The target was an FAD-dependent pyridine nucleotide-disulfide oxidoreductase from Actinomycetes, or possibly one domain of it. Its site comprised a short, largely nonpolar strand and helical surfaces that mixed charged and aliphatic side chains.

Target sequence: MKGQPMVSETHVRELLESSYEDAHLILEMGQLSVIDGASAEKDESALVVATARELRESHDVAHVNDEELTSIAALLDDRIAKLGA

Starting antibody Fv: VH: DVQLQESGPSLVKPSQTLSLTCSVTGDSIGLNFWSWIRKFPGNRLEYMGFVNYGGKAKYNPSLKSRISITRDTSKNQYYLDLNSVTTEDTATYYCANENGEYWGQGTLVTVSA VL: DIVLTQSPATLSVTPGNSVSLSCRASQSVDMYLHWYQQKSHESPRLLIKYASFRDSGIPSRFSGSGSGTDFTLSINSVETEDFGMYFCQQSYSAPDTFGGGTKLEIK

Co-folded model of the target and the binder:
Amino acid sequence: MKGQPMVSETHVRELLESSYEDAHLILEMGQLSVIDGASAEKDESALVVATARELRESHDVAHVNDEELTSIAALLDDRIAKLGA
Amino acid sequence: DVQLQESGPSLVKPSQTLSLTCSVTGDSIGLNFWSWIRKFPGNRLEYMGFVNYGGKAKYNPSLKSRISITRDTSKNQYYLDLNSVTTEDTATYYCANENGEYWGQGTLVTVSA
Amino acid sequence: DIVLTQSPATLSVTPGNSVSLSCRASQSVDMYLHWYQQKSHESPRLLIKYASFRDSGIPSRFSGSGSGTDFTLSINSVETEDFGMYFCQQSYSAPDTFGGGTKLEIK
Repeated sequence: MKGQPMVSETHVRELLESSYEDAHLILEMGQLSVIDGASAEKDESALVVATARELRESHDVAHVNDEELTSIAALLDDRIAKLGA
Repeated sequence: DVQLQESGPSLVKPSQTLSLTCSVTGDSIGLNFWSWIRKFPGNRLEYMGFVNYGGKAKYNPSLKSRISITRDTSKNQYYLDLNSVTTEDTATYYCANENGEYWGQGTLVTVSA
Repeated sequence: DIVLTQSPATLSVTPGNSVSLSCRASQSVDMYLHWYQQKSHESPRLLIKYASFRDSGIPSRFSGSGSGTDFTLSINSVETEDFGMYFCQQSYSAPDTFGGGTKLEIK
């Protein structure tokens, strides 16, 4: 059941615009954050929600507008809900 | 470009286990979750369940005691096992990625004595 | 389970005319309602995700609207390639469910 959205357009923009080579959006202790990929791989308590590389491969990031950011955020909310399966 | 393809038997006898494979090419089964959906005669679609990237699955309660969805990341494949089938399980079975953006071609499985 | 009721069951249209297809949910699904097209002998094709967002490559003559319980798929100026089945799907509450479909056929 989808209550309040966790992922915002700001999270998606932060992930795609990060200076890290392959930034990871992670969920840890109920909080979302964008960290570098090496740190995410070492953090056994973090659930990886998305990576910048994955999103760039599946979306035309050169033409991402606010509408597309909204749909990506909704996708990642769906993914988070299913990570708790 | 991502492609999915179902494979497995087209005919299964009642009480047996239906086992299908979804092969994914053009991408890994990485962070996605992957779903099985079936379409009964008469155009009724049923979402059967999914497996997430950590290997954890969730199933439609109508199937929970009979269904298993698993994955093998080294082969880029995920699997459906449906045990104790009856003729009511006759359907076209599809695998799909998380958003339903990519679907396999579908495979008709007939359950008949 | 959330029941999705699609109407009409069959919609006959002359190419060039516009149509609207209805999907009503038994309880709110917020924006988590998606539309698929399925032609004979083909797999479902995602058209609209999250009520109103066209999937990549979907022609602009397709549009979606609504939220909560009442959703509409609109096809402006139907083309001959558009005939087939249309399904809505909700992903708000497990298990995901599909509507019974609307058949769009040539008048």

All structures and binding outcomes described here were computed, not measured. Numbering is sequential along each chain; binder residues are marked HC (heavy chain) or LC (light chain), and unmarked residues belong to the target. Each variant was built on the incumbent, the best design so far, and compared with it.

The variant with HC L31W and F50W and LC Y32F and K49Y showed greatly reduced predicted binding. HC Leu31 had lain against Val48, Ala50, Thr51 and Glu54, HC Phe50 against Lys82 and Ala85, and LC Tyr32 against Lys2, while framework LC Lys49 grazed Ser71. The tryptophans may have crowded their sites, but no reliable pose emerged to test this.

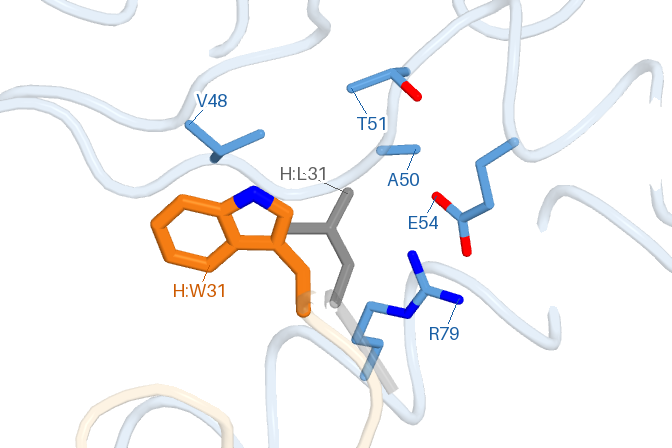
HC L31W is overlaid on the earlier pose, with the old side chain in gray, the new one in orange and target residues, including Val48, Ala50, Thr51 and Glu54, in blue. Only one of the repeated predictions is pictured each time, with dashes for its possible hydrogen bonds; the text counts only contacts that most of the models share.

Per the model, HC F50Y and K56L with LC F53Y and Y92E probably impaired recognition. HC Tyr50 gained a hydrogen bond to the Lys82 backbone but lost Ala85, and LC Glu92 moved its backbone hydrogen bond from Lys2 to Met1. LC Tyr53 kept the same partners and HC Leu56 stayed peripheral, so the contacts offered no clear cause.

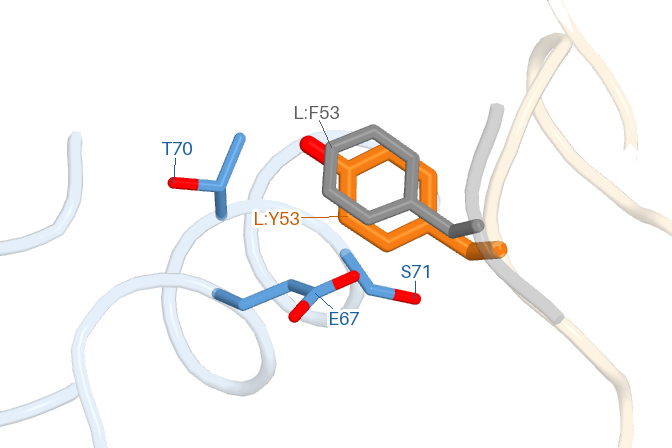
LC F53Y is shown with target Glu67, Thr70 and Ser71.

With HC N99W and LC Y32Q, K49Q and F53Y present, the binder's hold was predicted to loosen sharply. The variant could not be placed with confidence. HC Asn99 in CDR-H3 had rested on Leu75, where an indole may have been too large, and the LC Tyr32 ring that had met Lys2 was also gone.

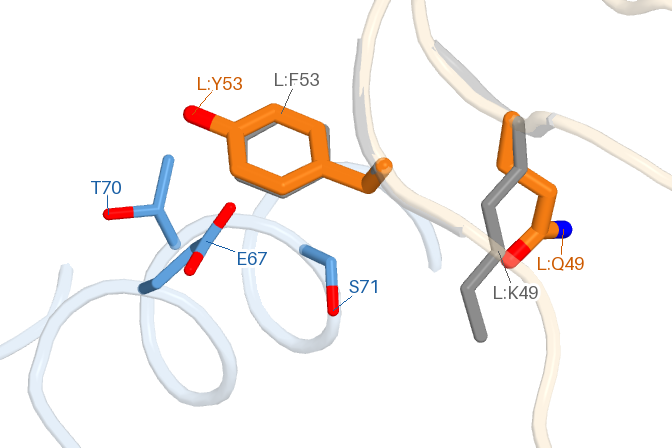
LC F53Y and K49Q are overlaid on the earlier pose beside target Glu67, Thr70 and Ser71.

HC F33I with LC Y32H, Y92N and S93Q made the modelled binder stick about as tightly as before. In CDR-L1, LC His32 left Lys2 to touch Ala74 and hydrogen-bond to Asp78, while HC Ile33 met Arg79 instead of Lys82. The new bond may have been offset by losses, since LC Asn92 gave up the backbone bond to Lys2 and HC Leu31 shed most of its packing. The starting design remained the incumbent.

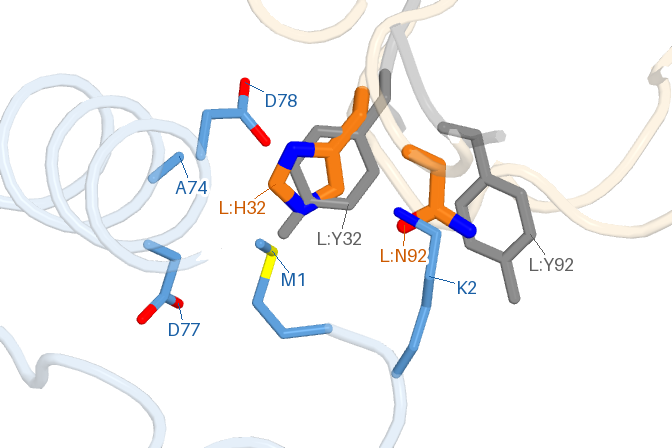
LC Y32H and Y92N are shown with target Met1, Lys2, Ala74 and Asp78.

When HC F50D, K56S and N99F were made, predicted recognition deteriorated severely. No dependable pose was found. A carboxylate had replaced the CDR-H2 ring that lay against Lys82 and Ala85, and an aromatic group again stood at HC position 99, so lost packing and crowding were both plausible causes.

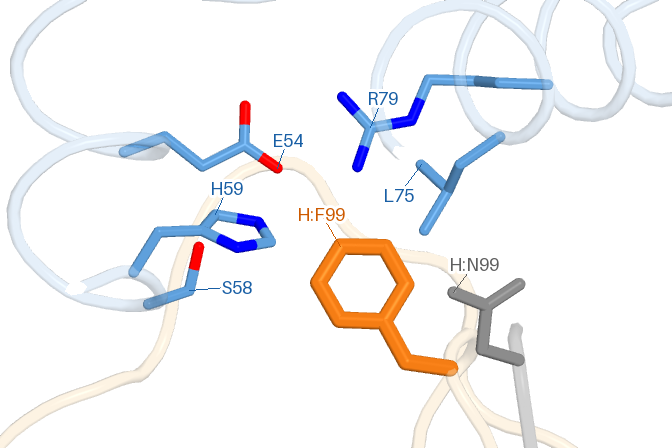
HC N99F is shown with target Glu54, Leu75 and Arg79.

In comparison to the incumbent, the binder carrying HC F50Y and E98L and LC S91G and Y92L showed a loss of predicted affinity. HC Glu98 in CDR-H3 had formed a salt bridge with Arg79, whereas leucine merely leaned on Lys82. Losing that bridge may have outweighed any relief of repulsion from Glu54. The LC backbone bonds to Lys2 also disappeared, although LC Gly91 formed one to Lys82.

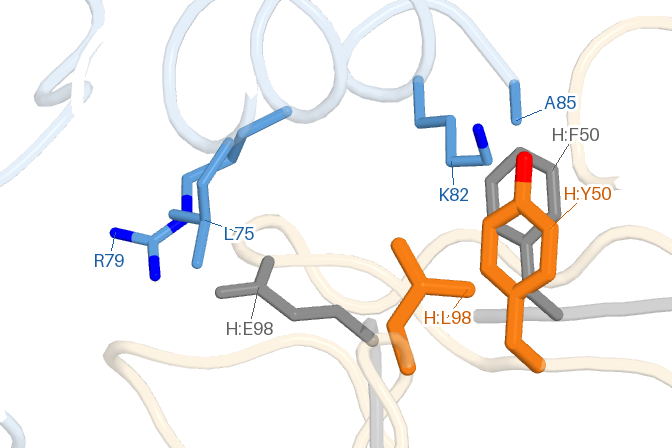
HC F50Y and E98L are shown with target Leu75, Arg79, Lys82 and Ala85.

The variant with HC L31R and E98D and LC Y50V showed much weaker predicted binding. In CDR-L2, LC Tyr50 had covered Ala74 and Leu75 and hydrogen-bonded to Asp78, a dual role that valine could not fill. The other edits put a charge by the nonpolar strand and shortened the partner of Arg79. Without a credible pose, none could be singled out.

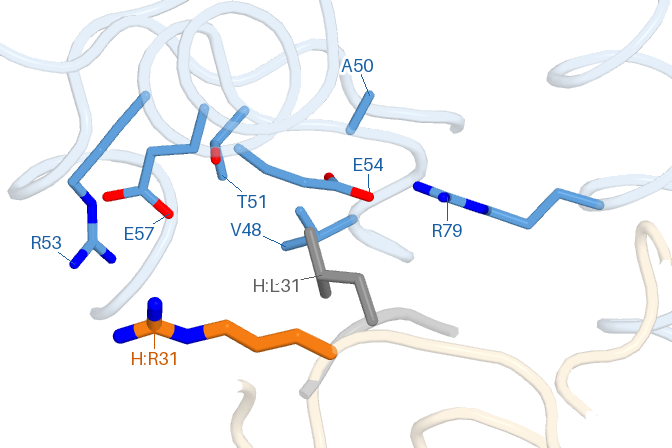
HC L31R is overlaid on the earlier pose among target Val48, Ala50, Arg53 and Glu54.

According to the model, HC F33S, K56V and K58V with LC Y50H probably impaired recognition severely. The binding geometry was unresolved. Both HC lysines had been marginal contacts near Ala85, so the likelier costs were removing HC Phe33 from Lys82 and shrinking the LC ring over Ala74 and Leu75.

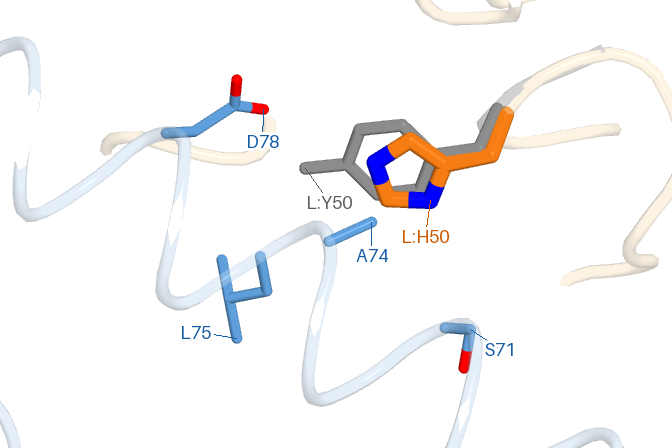
LC Y50H is overlaid on the earlier pose beside target Ser71, Ala74, Leu75 and Asp78.

Given HC Y53I and E98Q and LC Y32H and Y92Q, the binder's hold was expected to loosen. In a shifted pose, LC His32 again bonded to Asp78, but LC Gln92 had no lasting contact. HC Ile53 in CDR-H2 still touched Val48 but lacked the tyrosine's hydrogen bond to its backbone, and HC Gln98 reduced the Arg79 salt bridge to a hydrogen bond. These weakened polar anchors may have explained the decline.

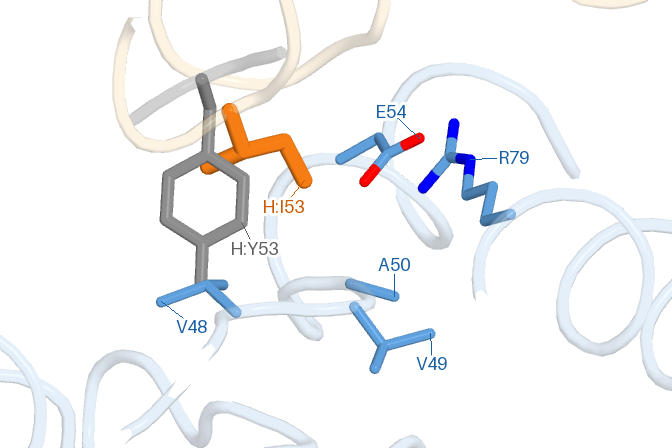
HC Y53I is shown with target Val48, Val49 and Ala50, with the old binder overlaid on the new pose.

HC L31S and F33Q with LC F53K and Y92I made the modelled binder stick far less tightly. The original side chains had packed against the strand, Lys82, the helix around Thr70 and the target's N-terminus, respectively. Stripping nonpolar surface from so many places was a plausible cause, although the variant's pose was too uncertain to interpret.

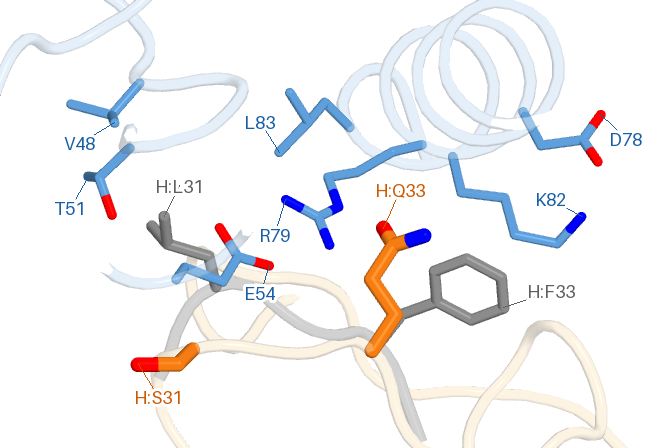
HC L31S and F33Q are overlaid on the earlier pose near target Val48, Glu54, Arg79 and Lys82.

Once LC Y32H, S91T and Y92F were made, predicted recognition improved. All three positions had engaged Lys2; now the pose shifted, LC His32 and LC Thr91 both hydrogen-bonded to Asp78, and LC Phe92 only brushed the target. HC Asn32 gained a bond to Arg79, HC Phe33 moved from Lys82 to Arg79 and Leu83, and HC Leu31 left Val48 and Ala50. Because the histidine had appeared earlier without a net gain, a further donor to the Asp78 carboxylate may have mattered, though it was not tested alone. This variant became the incumbent.

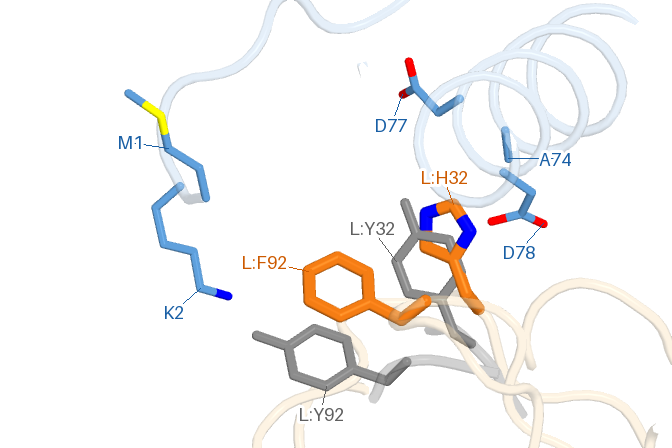
LC Y32H and Y92F are shown with target Met1, Lys2, Ala74 and Asp78.

Relative to the new incumbent, the binder carrying HC G30P and F33I and LC F53T showed essentially no change in predicted affinity. HC Pro30 made no stable contact, and LC Thr53 lost the ring's packing against Glu67, Thr70 and Ser71. As the pose moved, HC Ile33 added Lys82 and HC Asn52 bonded to that residue's backbone, perhaps in compensation. The edits were not retained.

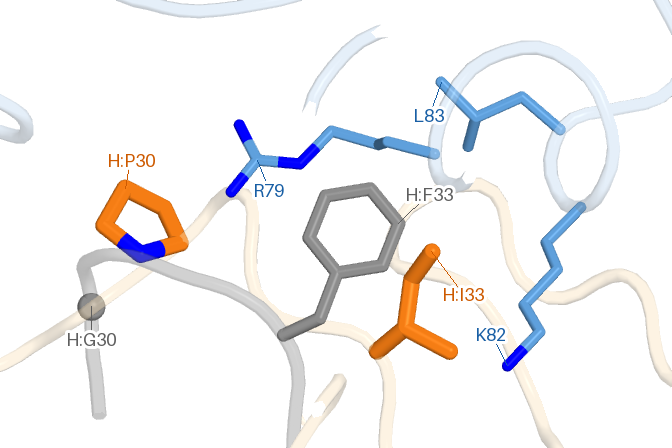
HC F33I and G30P are shown with target Arg79, Lys82 and Leu83.

The variant with HC G30P and LC F53T and S93Q showed reduced predicted binding. LC Thr53 again only skimmed the helix, LC Gln93 scarcely reached Lys2, and the hydrogen bonds from HC Asn32 to Arg79 and HC Tyr53 to Val48 were lost. The contrast with the preceding variant suggested that HC F33I had helped, that LC S93Q hurt, or both.

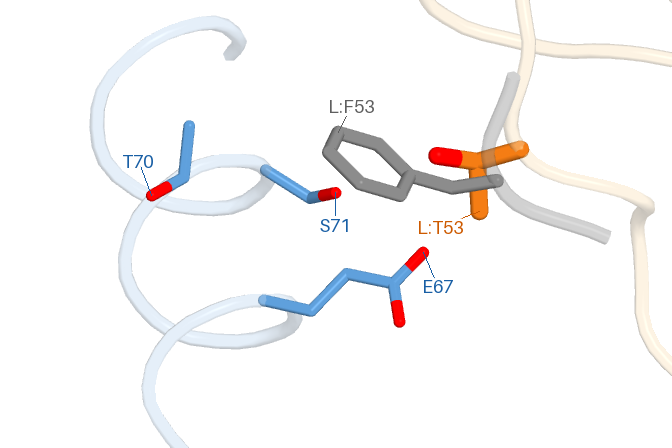
LC F53T is shown with target Glu67, Thr70 and Ser71.

Per the model, HC N32D, F50W and Y53V with LC F53Y probably impaired recognition greatly. HC Asp32 formed a salt bridge with Arg79 but sat near the like charge of Glu54. HC Trp50 lost Leu83 and HC Val53 lost the strand altogether, whereas LC Tyr53 preserved the existing contacts. Repulsion and detachment from Val48 may together have outweighed the new bridge.

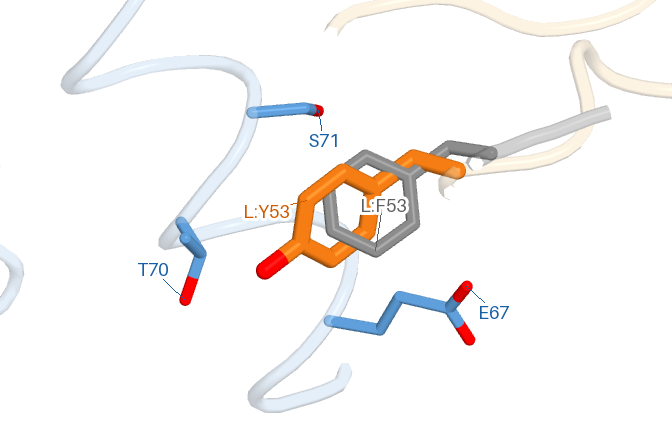
LC F53Y is shown beside target Glu67, Thr70 and Ser71.

With HC F33I and N99T and LC F53T and D96E present, the binder's hold was predicted to tighten. The pose shifted, and this time LC Thr53 hydrogen-bonded to Ser71. HC Thr99 packed against Leu75, which the asparagine had by then only grazed, and HC Ile33 traded Arg79 for Lys82 while keeping Leu83. LC Glu96 in CDR-L3 maintained the aspartate's salt bridge to Lys82. Since HC F33I and LC F53T had earlier brought no net gain, the methyl group of HC Thr99 or the longer reach of LC Glu96 may have made the difference. All four edits were carried forward.

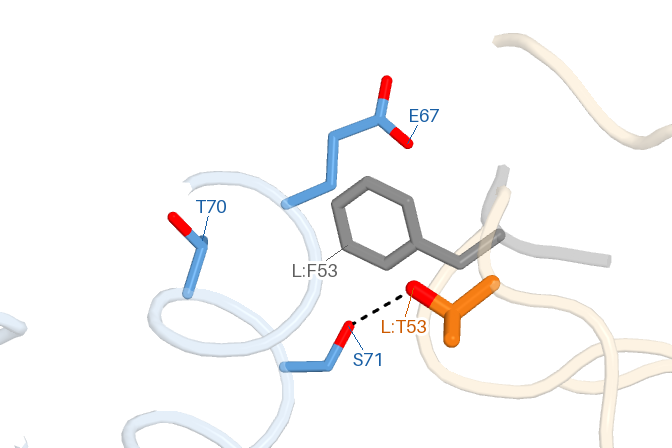
LC F53T is shown beside target Glu67, Thr70 and Ser71.

HC I33W and F50D with LC F92N made the modelled binder stick much less tightly. HC Asp50 gained a salt bridge with Lys82, HC Trp33 added Arg79, and LC Asn92 met Lys2. However, HC Asn52 lost its bond to the Lys82 backbone and HC Tyr53 lost Leu83. The bulky indole and the cost of desolvating a carboxylate may have undermined CDR-H2.

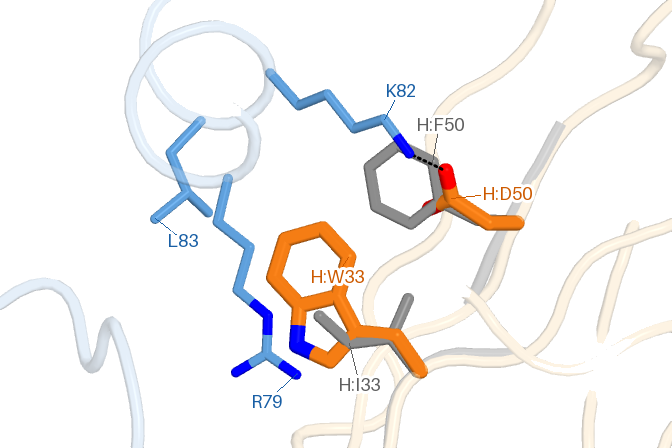
HC I33W and F50D are shown with target Arg79, Lys82 and Leu83, with the old binder overlaid on the new pose.

When HC I29N, G30P, W34Y and G54L were made, predicted recognition improved. None of these positions had held a steady contact. HC Asn29 now hydrogen-bonded to Glu54, a neutral amide suiting that acidic residue, and HC Leu31 regained Val48, Ala50 and Glu54, although HC Ile33 lost Leu83. HC Leu54 only grazed Leu47 and Leu83. HC Pro30 and HC Tyr34 stayed off the target but may have reshaped CDR-H1. All four edits were kept.

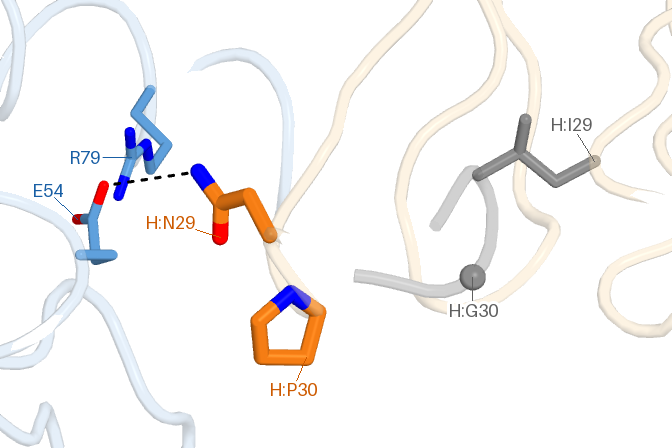
HC I29N and G30P are shown with target Glu54 and Arg79, with the old binder overlaid on the new pose.

This last variant was the best design overall, with far better predicted binding than the start.

Final Fv: VH: DVQLQESGPSLVKPSQTLSLTCSVTGDSNPLNIYSWIRKFPGNRLEYMGFVNYLGKAKYNPSLKSRISITRDTSKNQYYLDLNSVTTEDTATYYCANETGEYWGQGTLVTVSA VL: DIVLTQSPATLSVTPGNSVSLSCRASQSVDMHLHWYQQKSHESPRLLIKYASTRDSGIPSRFSGSGSGTDFTLSINSVETEDFGMYFCQQTFSAPETFGGGTKLEIK

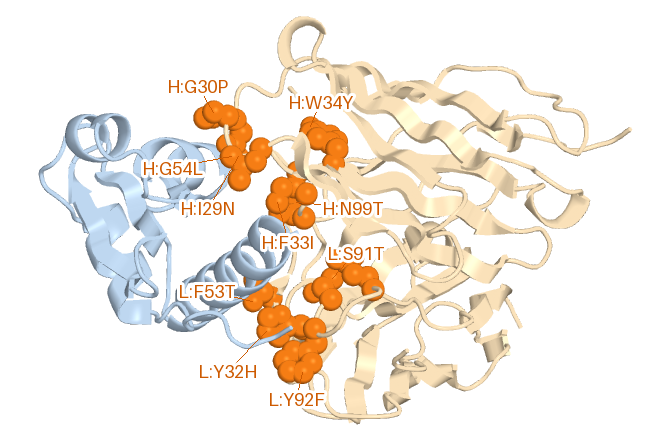
The final complex is shown with the target in pale blue, the binder in pale orange and the side chains that differ from the start as orange spheres.

Taken together, the predictions favored a binder that matched the target's helical charges and covered the nonpolar surface between them, although no edit was tested singly. Asp78 was best served by hydrogen-bond donors at LC His32, LC Tyr50 and LC Thr91, and Arg79 and Lys82 by the carboxylates of HC Glu98 and LC Glu96. Small hydroxyl side chains at LC Ser52 and LC Thr53 suited the Glu67 and Ser71 patch, and compact HC Thr99 suited Leu75. Around Lys82, the preference was for nonpolar HC Ile33 and HC Phe50, with HC Asn52 bonding to the backbone. Along the strand and at Glu54, it was for aliphatic HC Leu31 and hydrogen bonds from HC Tyr53 and HC Asn29.

The predictions disfavored every variant that replaced HC Leu31, HC Phe50, HC Tyr53, HC Glu98 or LC Tyr50, as well as those with an aromatic residue at HC position 99, or tryptophan or a polar residue at HC position 33. They also weighed against gaining a salt bridge at the expense of existing packing and hydrogen bonds to the target's backbone.